# Designing a minibinder against a Pseudovibrio SnoaL-like protein

The target is a SnoaL-like domain-containing protein from Pseudovibrio.

Target sequence: METAYTIANRINSFFQNLDEGQWKTAQESLFDPVYLEDALCGAEPACQTSPQLAMDRMKAFLTRFDASLHYISNIIVESQEQKACARLYSTRTYHKTGASPPGFLKIYGIYEMSLVNSGGQWQIDFLKFSERFREGSSALLDLEPDAE

Starting minibinder sequence: SSAERAELQRLYAAAEAITRRVVAERQTPDNPLREDDLKFLFAYGELFVRTLYRKGKTPEEIRERFEKRVRPAVKRALEKQAAEAAQ

This is the structural model for those sequences.
């Protein structure tokens, strides 16, 4: 199996697990430590963190919504031995029933990542999201987080 | 700004302290809150603080509203733990 395909599949699986609420499985895709830069999840300024703290922040952010969908595309992977980097486009879509019109928010941007192969498994050690523009209601980001 | 970051860090610490106090008041030796749930409540507190801070709420209001929100969350988490242990 080509290394680039394996890495792209790891990236696709990470986002699918986030959208399906498979938090422990998604956490396994993260290297310890992981550098996270994502203003939506409160990682601004960026810092190194643990997989558990990164996942807890993403979970807290995502569970405000009824549904999320990370559509990703245009994945370009470059790898050398035990290290890789990837760049991809993403539409981060969030939906909440009963919110002020519109009941959705789409954020268009770019993910930049690096990965390391640790014990035969590719894990993300750098994850940065850069927003380009958005559509819908930013008021969804003002929803009080639900601790449940 | 540097001043806003410092104030947010103080509020994050305050939210964590509130969570620890509420947990200490409610958990029992037979049903201590799981460490993973405690860590999640810390991340929840950071997001809560940041959300209200950006909406222009004062530090005093943020702390007060956080405590009102986290108390039932801790109660529900402990009740869920107890129910799972009883099955």

Every structure and outcome here is a computed prediction, not a laboratory measurement.

## Along the target's C-terminal tail

The first step makes the mutation F48K in helix 2 of the binder, where Phe48 rests against the target's Glu144. The result is a large predicted loss, and the starting sequence remains the working design. The variant cannot be placed reliably on the target. Lysine might seem a natural partner for glutamate, but a flexible, charged chain is probably a poor substitute for a broad nonpolar ring here.

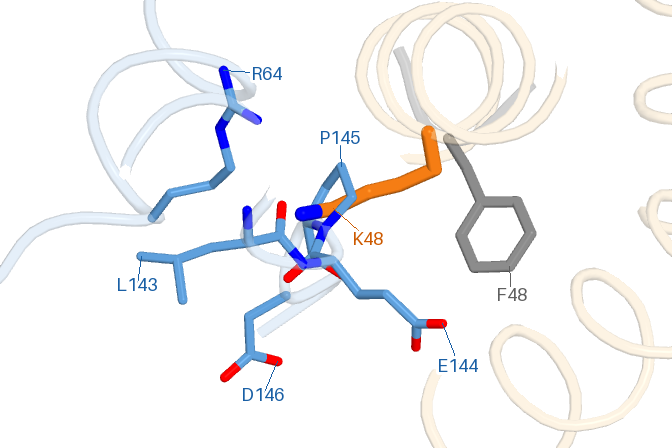
F48K overlaid on the earlier pose near target Glu144 and Pro145, with the old side chain gray, the new one orange and target residues blue. Only one of the repeated predictions is pictured each time, with dashes for its possible hydrogen bonds; the description keeps to bonds found in a majority of the models.

The next step combines T51H and A73V. Binder Thr51, in helix 2, lies against target Asp142 and Pro145, while Ala73, in helix 3, only grazes target Ala147. The pair underperforms badly in silico and is dropped. No dependable complex emerges. Both replacements add bulk beside the target's tail, so crowding is plausible, but their effects cannot be separated.

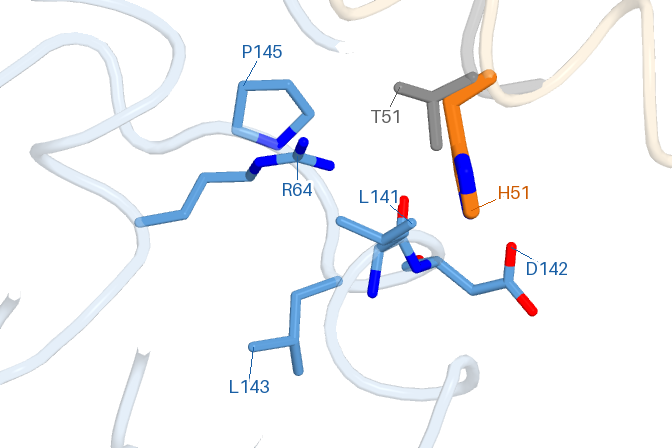
T51H overlaid on the earlier pose, near target Arg64, Asp142 and Pro145.

R76E reverses the charge of binder Arg76, a helix 3 residue that lies along target Glu148 and forms a salt bridge with it. The variant is expected to be a much weaker binder and is discarded. Its position on the target is uncertain, probably because an attraction has become a repulsion beside an already acidic tail.

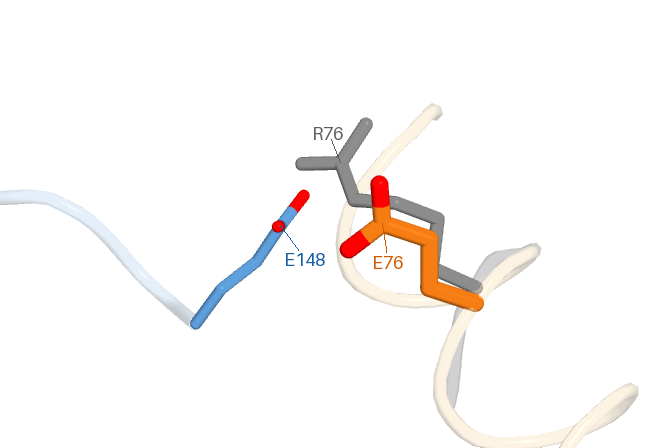
R76E overlaid on the earlier pose, beside target Glu148.

## The middle of helix 2

L41A and E46R are introduced together. Binder Leu41 makes only glancing contact with target Ala147, and Glu46 forms a salt bridge with target Arg57. This step is computed to be strongly unfavorable and is not kept. No clear binding mode is found. Setting arginine opposite arginine is the obvious suspect, although the shortened leucine may contribute.

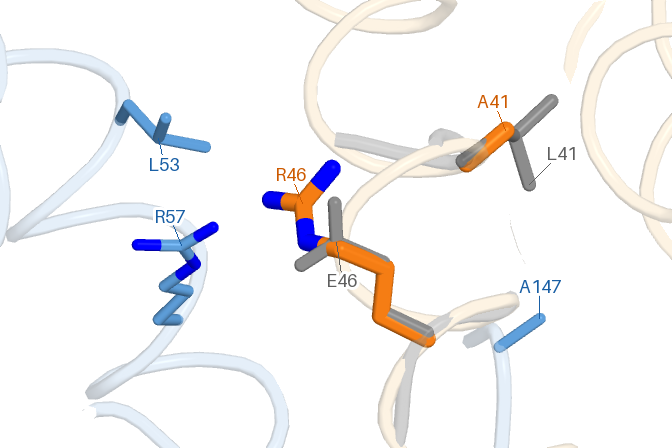
E46R and L41A overlaid on the earlier pose, with target Leu53, Arg57 and Ala147.

Another step pairs F40W with R54M. Binder Phe40 lies across Asp56, Lys59 and Ala60 of a target helix, whereas Arg54 has no lasting contact with the target. A large predicted loss follows, leaving the working design unchanged. The complex is no longer well defined. Tryptophan may be too big for the phenylalanine's site, though removing a positive charge near an acidic target could also matter.

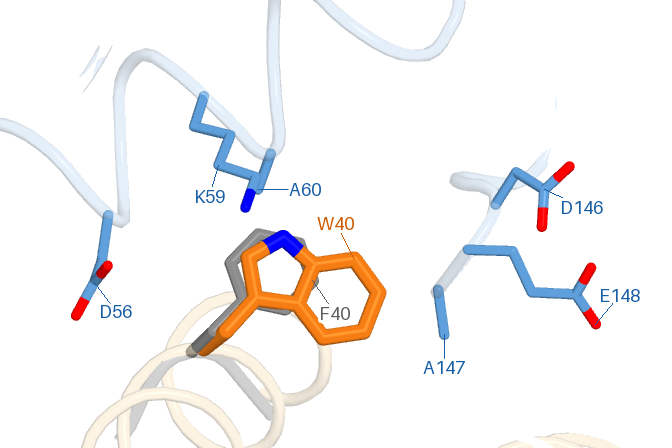
F40W overlaid on the earlier pose, near target Asp56, Lys59, Ala60 and Ala147.

L41E alone puts an acid in place of binder Leu41, which just brushes target Ala147. The variant falls far short of the working design in silico and is set aside. It has no reliable pose, and so faint an original contact does little to explain this. The leucine may support the binder's own fold, or the new charge may repel the target's nearby Asp146 and Glu148.

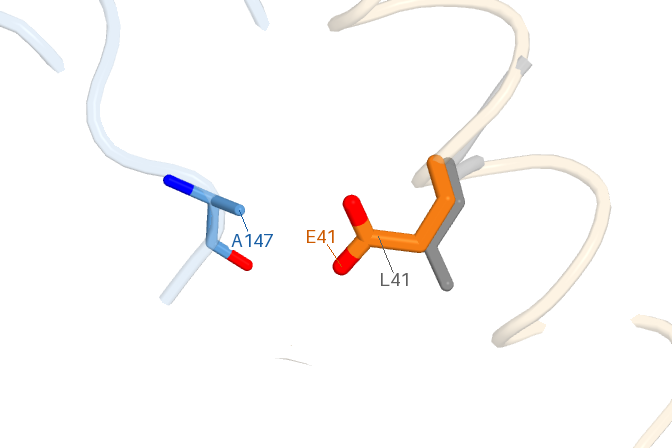
L41E overlaid on the earlier pose, beside target Ala147.

## Around target Glu144 and its neighbors

The following step makes L52I and A77K. Binder Leu52, in helix 2, sits against target Glu144, and Ala77, in helix 3, makes no consistent target contact. The outcome is a predicted gain, and this variant becomes the working design. Ile52 keeps the Glu144 contact, Lys77 hydrogen-bonds to the backbone of target Ala147 and Glu148, and binder Leu47 now reaches target Phe61. A long, positive side chain securing the acidic tail is an appealing explanation, but neither mutation is tested alone.

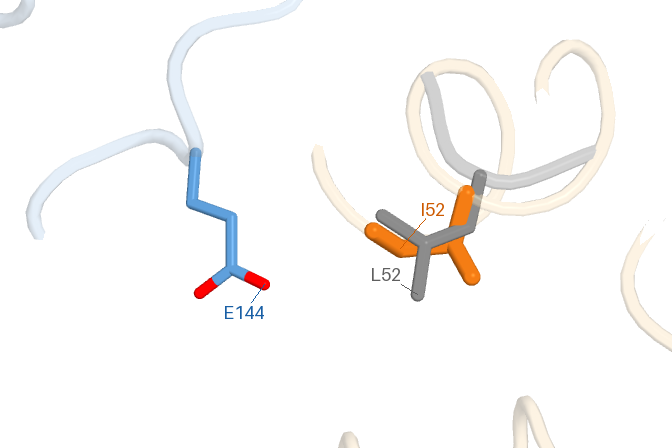
L52I beside target Glu144.

F48Y adds a hydroxyl to binder Phe48, which in the new working design leans on target Pro145. The mutation is computed to be highly unfavorable and is rejected. Tyr48 touches both Glu144 and Pro145, so the contacts alone do not account for the loss. The hydroxyl may be awkward to accommodate, which would agree with the poor tolerance of polar lysine here.

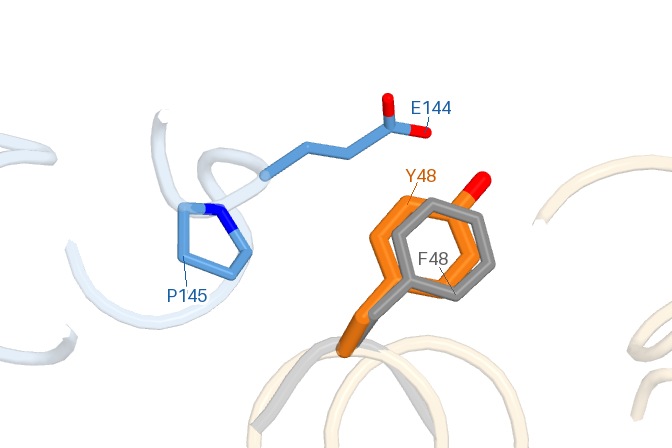
F48Y against target Glu144 and Pro145.

F48M replaces the same ring, and its contact with target Pro145, with a flexible nonpolar chain. The variant is expected to be a weaker binder, so Phe48 stays. Met48 touches target Glu144 and Pro145, and binder Thr51 gains a hydrogen bond to target Arg64. The loss is smaller than with lysine or tyrosine, suggesting that this site favors a nonpolar side chain, ideally a flat, rigid one.

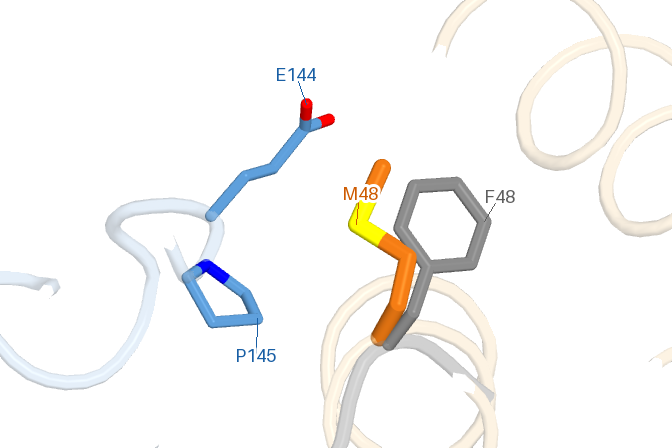
F48M against target Glu144 and Pro145.

## Facing the target helix from Gln52 to Ala60

D36N and A43E both alter binder helix 2. Asp36 hydrogen-bonds to target Gln52, and Ala43 nestles against target Asp56 and Arg57. Together they produce a large predicted loss and are not retained. The binder finds no convincing placement. Glutamate may be too bulky for the alanine's spot and too close to Asp56, but the change at position 36 cannot be excluded as a cause.

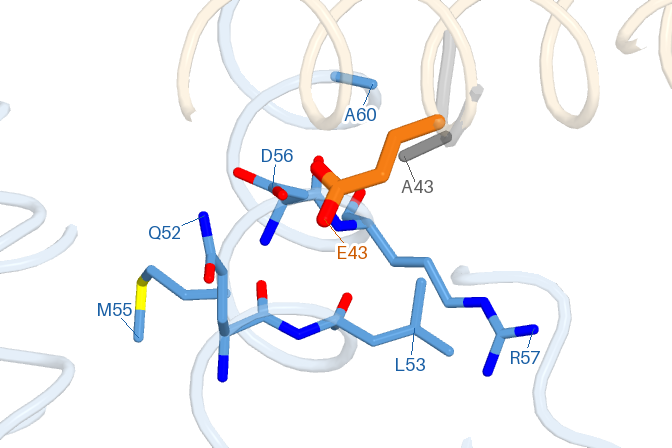
A43E overlaid on the earlier pose, near target Asp56, Arg57 and Ala60.

F40V shrinks binder Phe40, which now spans target Asp56, Lys59, Ala60 and Ala147. The variant underperforms by a wide margin in silico, and phenylalanine is kept. The arrangement of the complex becomes uncertain. Valine is probably too short to bridge the target's helix and tail; the earlier tryptophan variant hints, less cleanly, that a larger ring is no remedy.

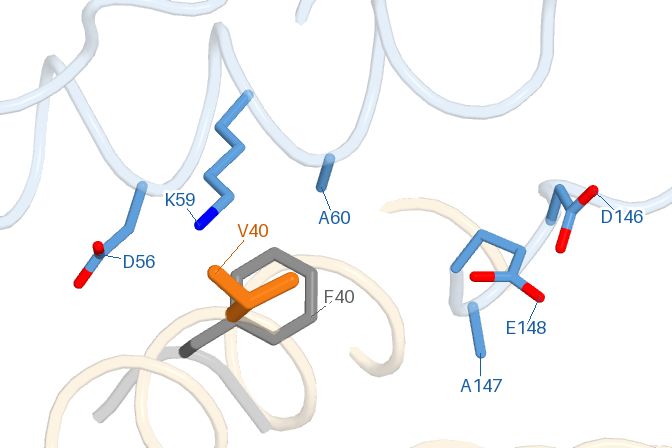
F40V among target Asp56, Lys59, Ala60 and Ala147.

E46R is now made on its own, again replacing the glutamate paired with target Arg57. It is computed to be strongly unfavorable and is abandoned. Once more there is no trustworthy pose. The charge reversal is thus damaging without L41A, most likely because it sets two positive side chains face to face.

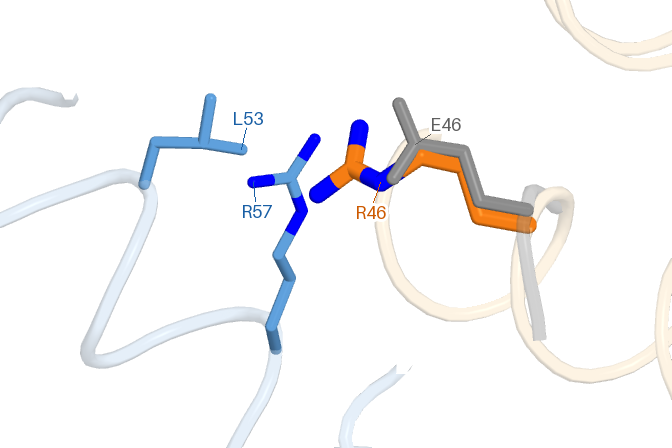
E46R overlaid on the earlier pose, near target Leu53 and Arg57.

E46D keeps the negative charge that pairs with target Arg57 but shortens the side chain by one carbon. This variant is expected to be a far weaker binder, so Glu46 remains. Asp46 scarcely reaches Arg57, and a new salt bridge from binder Arg54 to target Asp142 does not compensate. The position appears to need glutamate's length as well as its charge.

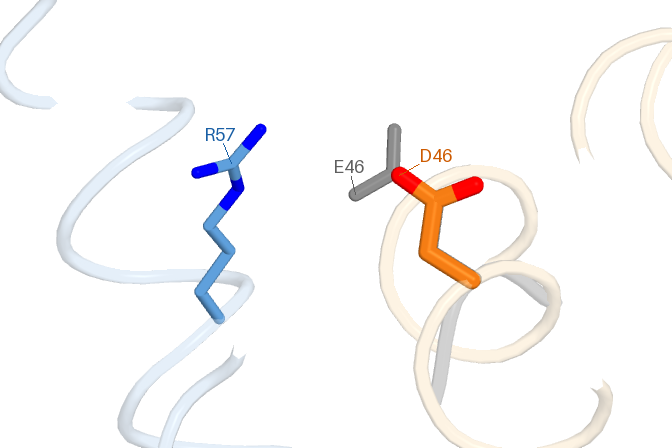
E46D beside target Arg57.

K39N changes binder Lys39, in helix 2, which hydrogen-bonds to target Gln52. The variant outperforms the working design in silico and takes its place. Asn39 rests against Gln52 without that hydrogen bond, so the contacts offer no clear reason for the gain. A shorter, neutral side chain may simply cost less to hold in place than a flexible lysine.

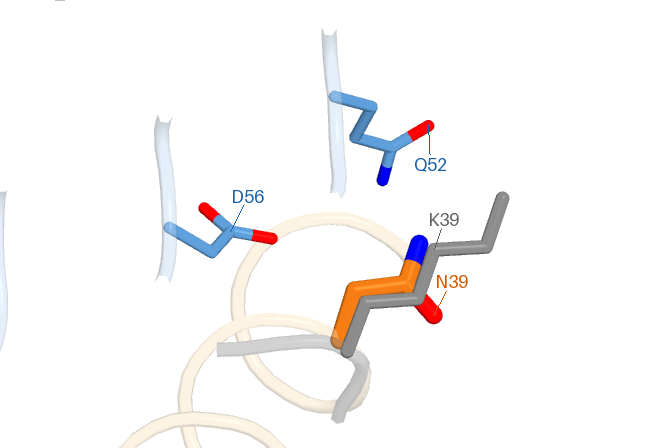
K39N near target Gln52 and Asp56.

## Helix 1 and the wider binding face

A6E adds a charge to helix 1, where binder Ala6 has no regular contact with the target. The predicted effect is neutral, and the mutation is not carried forward. Glu6 also stays clear of the target, which probably explains the indifference.

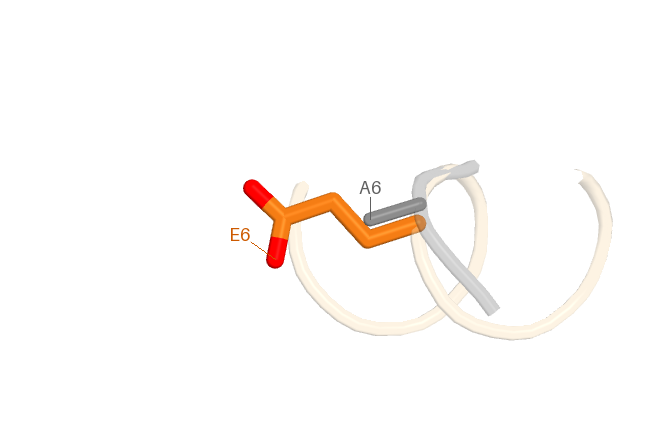
A6E, with no target residue close enough to be drawn.

One step joins Y44F with R76E. Binder Tyr44, in helix 2, lies along target Pro145, Asp146 and Ala147, while Arg76 forms its salt bridge with target Glu148. The combination gives a predicted loss and is not adopted. Phe44 preserves the tyrosine's contacts, but Glu76 sits close to the like-charged Glu148. Target Glu144 also loses its contact with binder Phe48 and its salt bridge with binder Arg69. Repulsion is the likelier cause, given the earlier result for R76E alone, and the effect of Y44F remains unresolved.

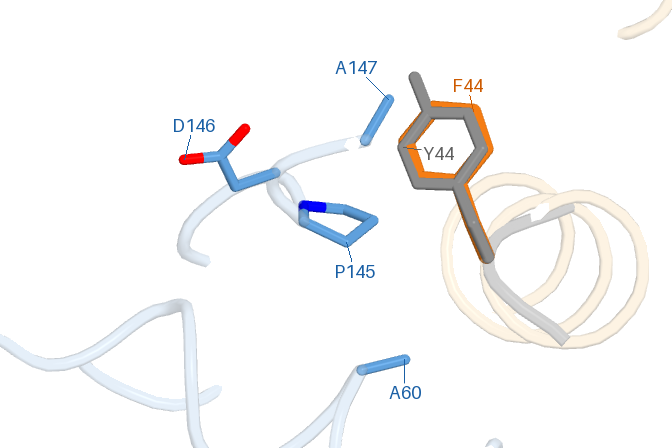
Y44F near target Ala60, Pro145, Asp146 and Ala147.

K55N replaces binder Lys55, a helix 2 residue that lies against target Asp142 and hydrogen-bonds to its backbone. The variant does much worse in silico, so the lysine stays. Asn55 still touches Asp142 but loses the hydrogen bond. Unlike position 39, this site seems to reward lysine's reach and positive charge.

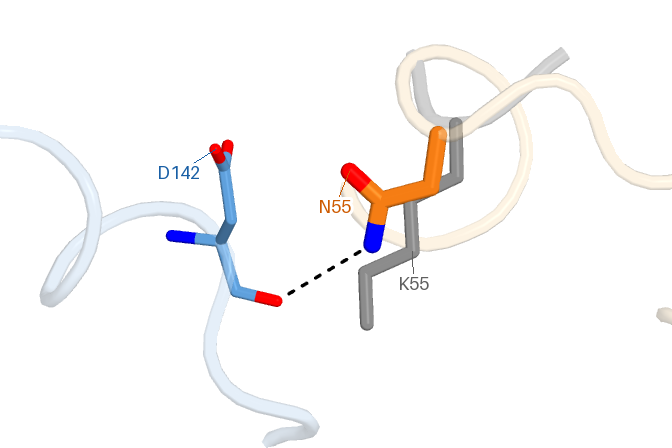
K55N beside target Asp142.

L47W enlarges binder Leu47, which sits in helix 2 among target Ala60, Phe61, Arg64 and Pro145. The step brings a large predicted loss and is rejected. The modelled complex has no settled arrangement. Leucine probably already fills the space between the target's helix and tail, leaving no room for an indole ring.

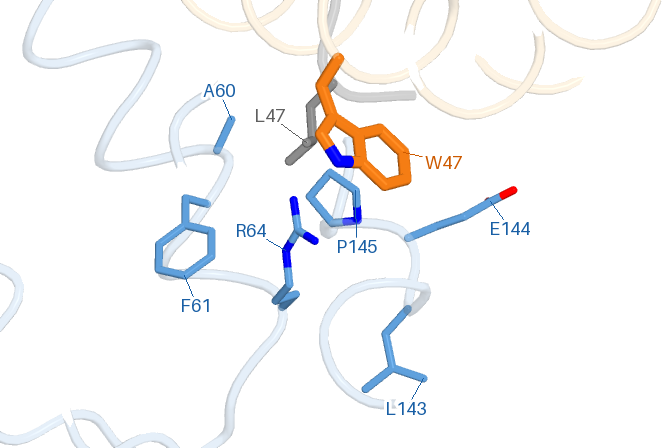
L47W overlaid on the earlier pose, among target Ala60, Phe61, Arg64 and Pro145.

L41V and R50F are made together in helix 2. Binder Leu41 lightly touches target Ala147, and Arg50 rests on Gly42 in a target loop. The pair is computed to be very unfavorable, and the working design stands. Neither new residue keeps a stable target contact, and binder Lys77 loses its hydrogen bond to the Ala147 backbone. Target Glu144 gains a contact with binder Ile52 and a salt bridge with binder Arg65, but these do not offset the loss. Either mutation could be responsible, perhaps by loosening an edge of the interface.

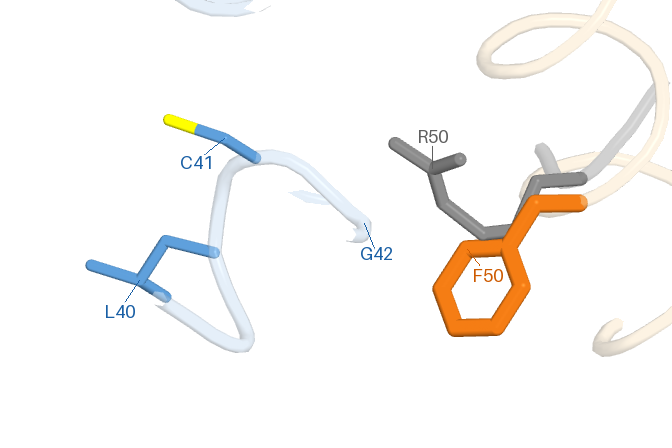
R50F near target Leu40, Cys41 and Gly42.

## What the target wants from a binder

The best design carries K39N, L52I and A77K. It is expected to be a much stronger binder than the starting sequence, and its interface is predicted with confidence.

Final sequence: SSAERAELQRLYAAAEAITRRVVAERQTPDNPLREDDLNFLFAYGELFVRTIYRKGKTPEEIRERFEKRVRPAVKRKLEKQAAEAAQ

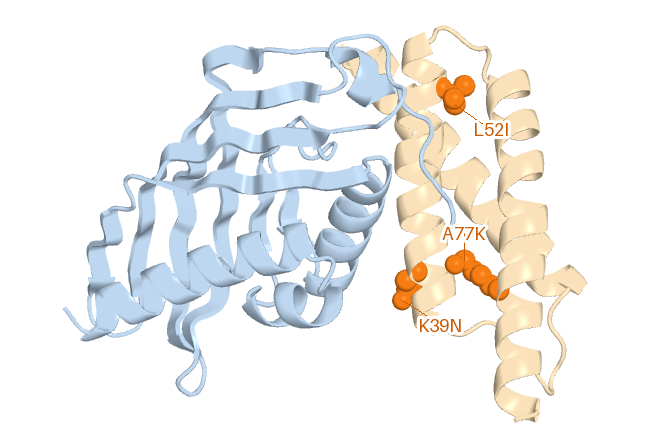
The final complex, with the target pale blue, the binder pale orange and side chains that differ from the start as orange spheres.

The predictions favor a closely fitted nonpolar core on binder helix 2. Phe40 bridges the target's helix and tail, Leu47 sits between target Phe61 and Pro145, and Phe48 covers target Glu144 and Pro145. Every replacement tried at these positions is a predicted loss. Binder Ala43, Tyr44, Arg50 and Thr51 surround this core, though their individual requirements are not isolated.

Around the core, the predictions favor long, complementary charges. Binder position 46 needs glutamate to reach target Arg57, while the acidic tail is met by binder Lys55 at Asp142, Arg69 at Glu144 and Arg76 at Glu148. Lys77, bonded to the backbone of target Ala147, belongs to a favorable pair with Ile52. Opposite target Gln52, a compact, neutral Asn39 is preferred to lysine.

The changes to avoid, on these predictions, are acids facing the tail, a positive charge facing target Arg57, shorter side chains at binder positions 46 and 55, and resizing or adding polarity to the core. Binder Leu41 is also best left alone, since every variant that alters it fares poorly in silico despite its faint contact with the target.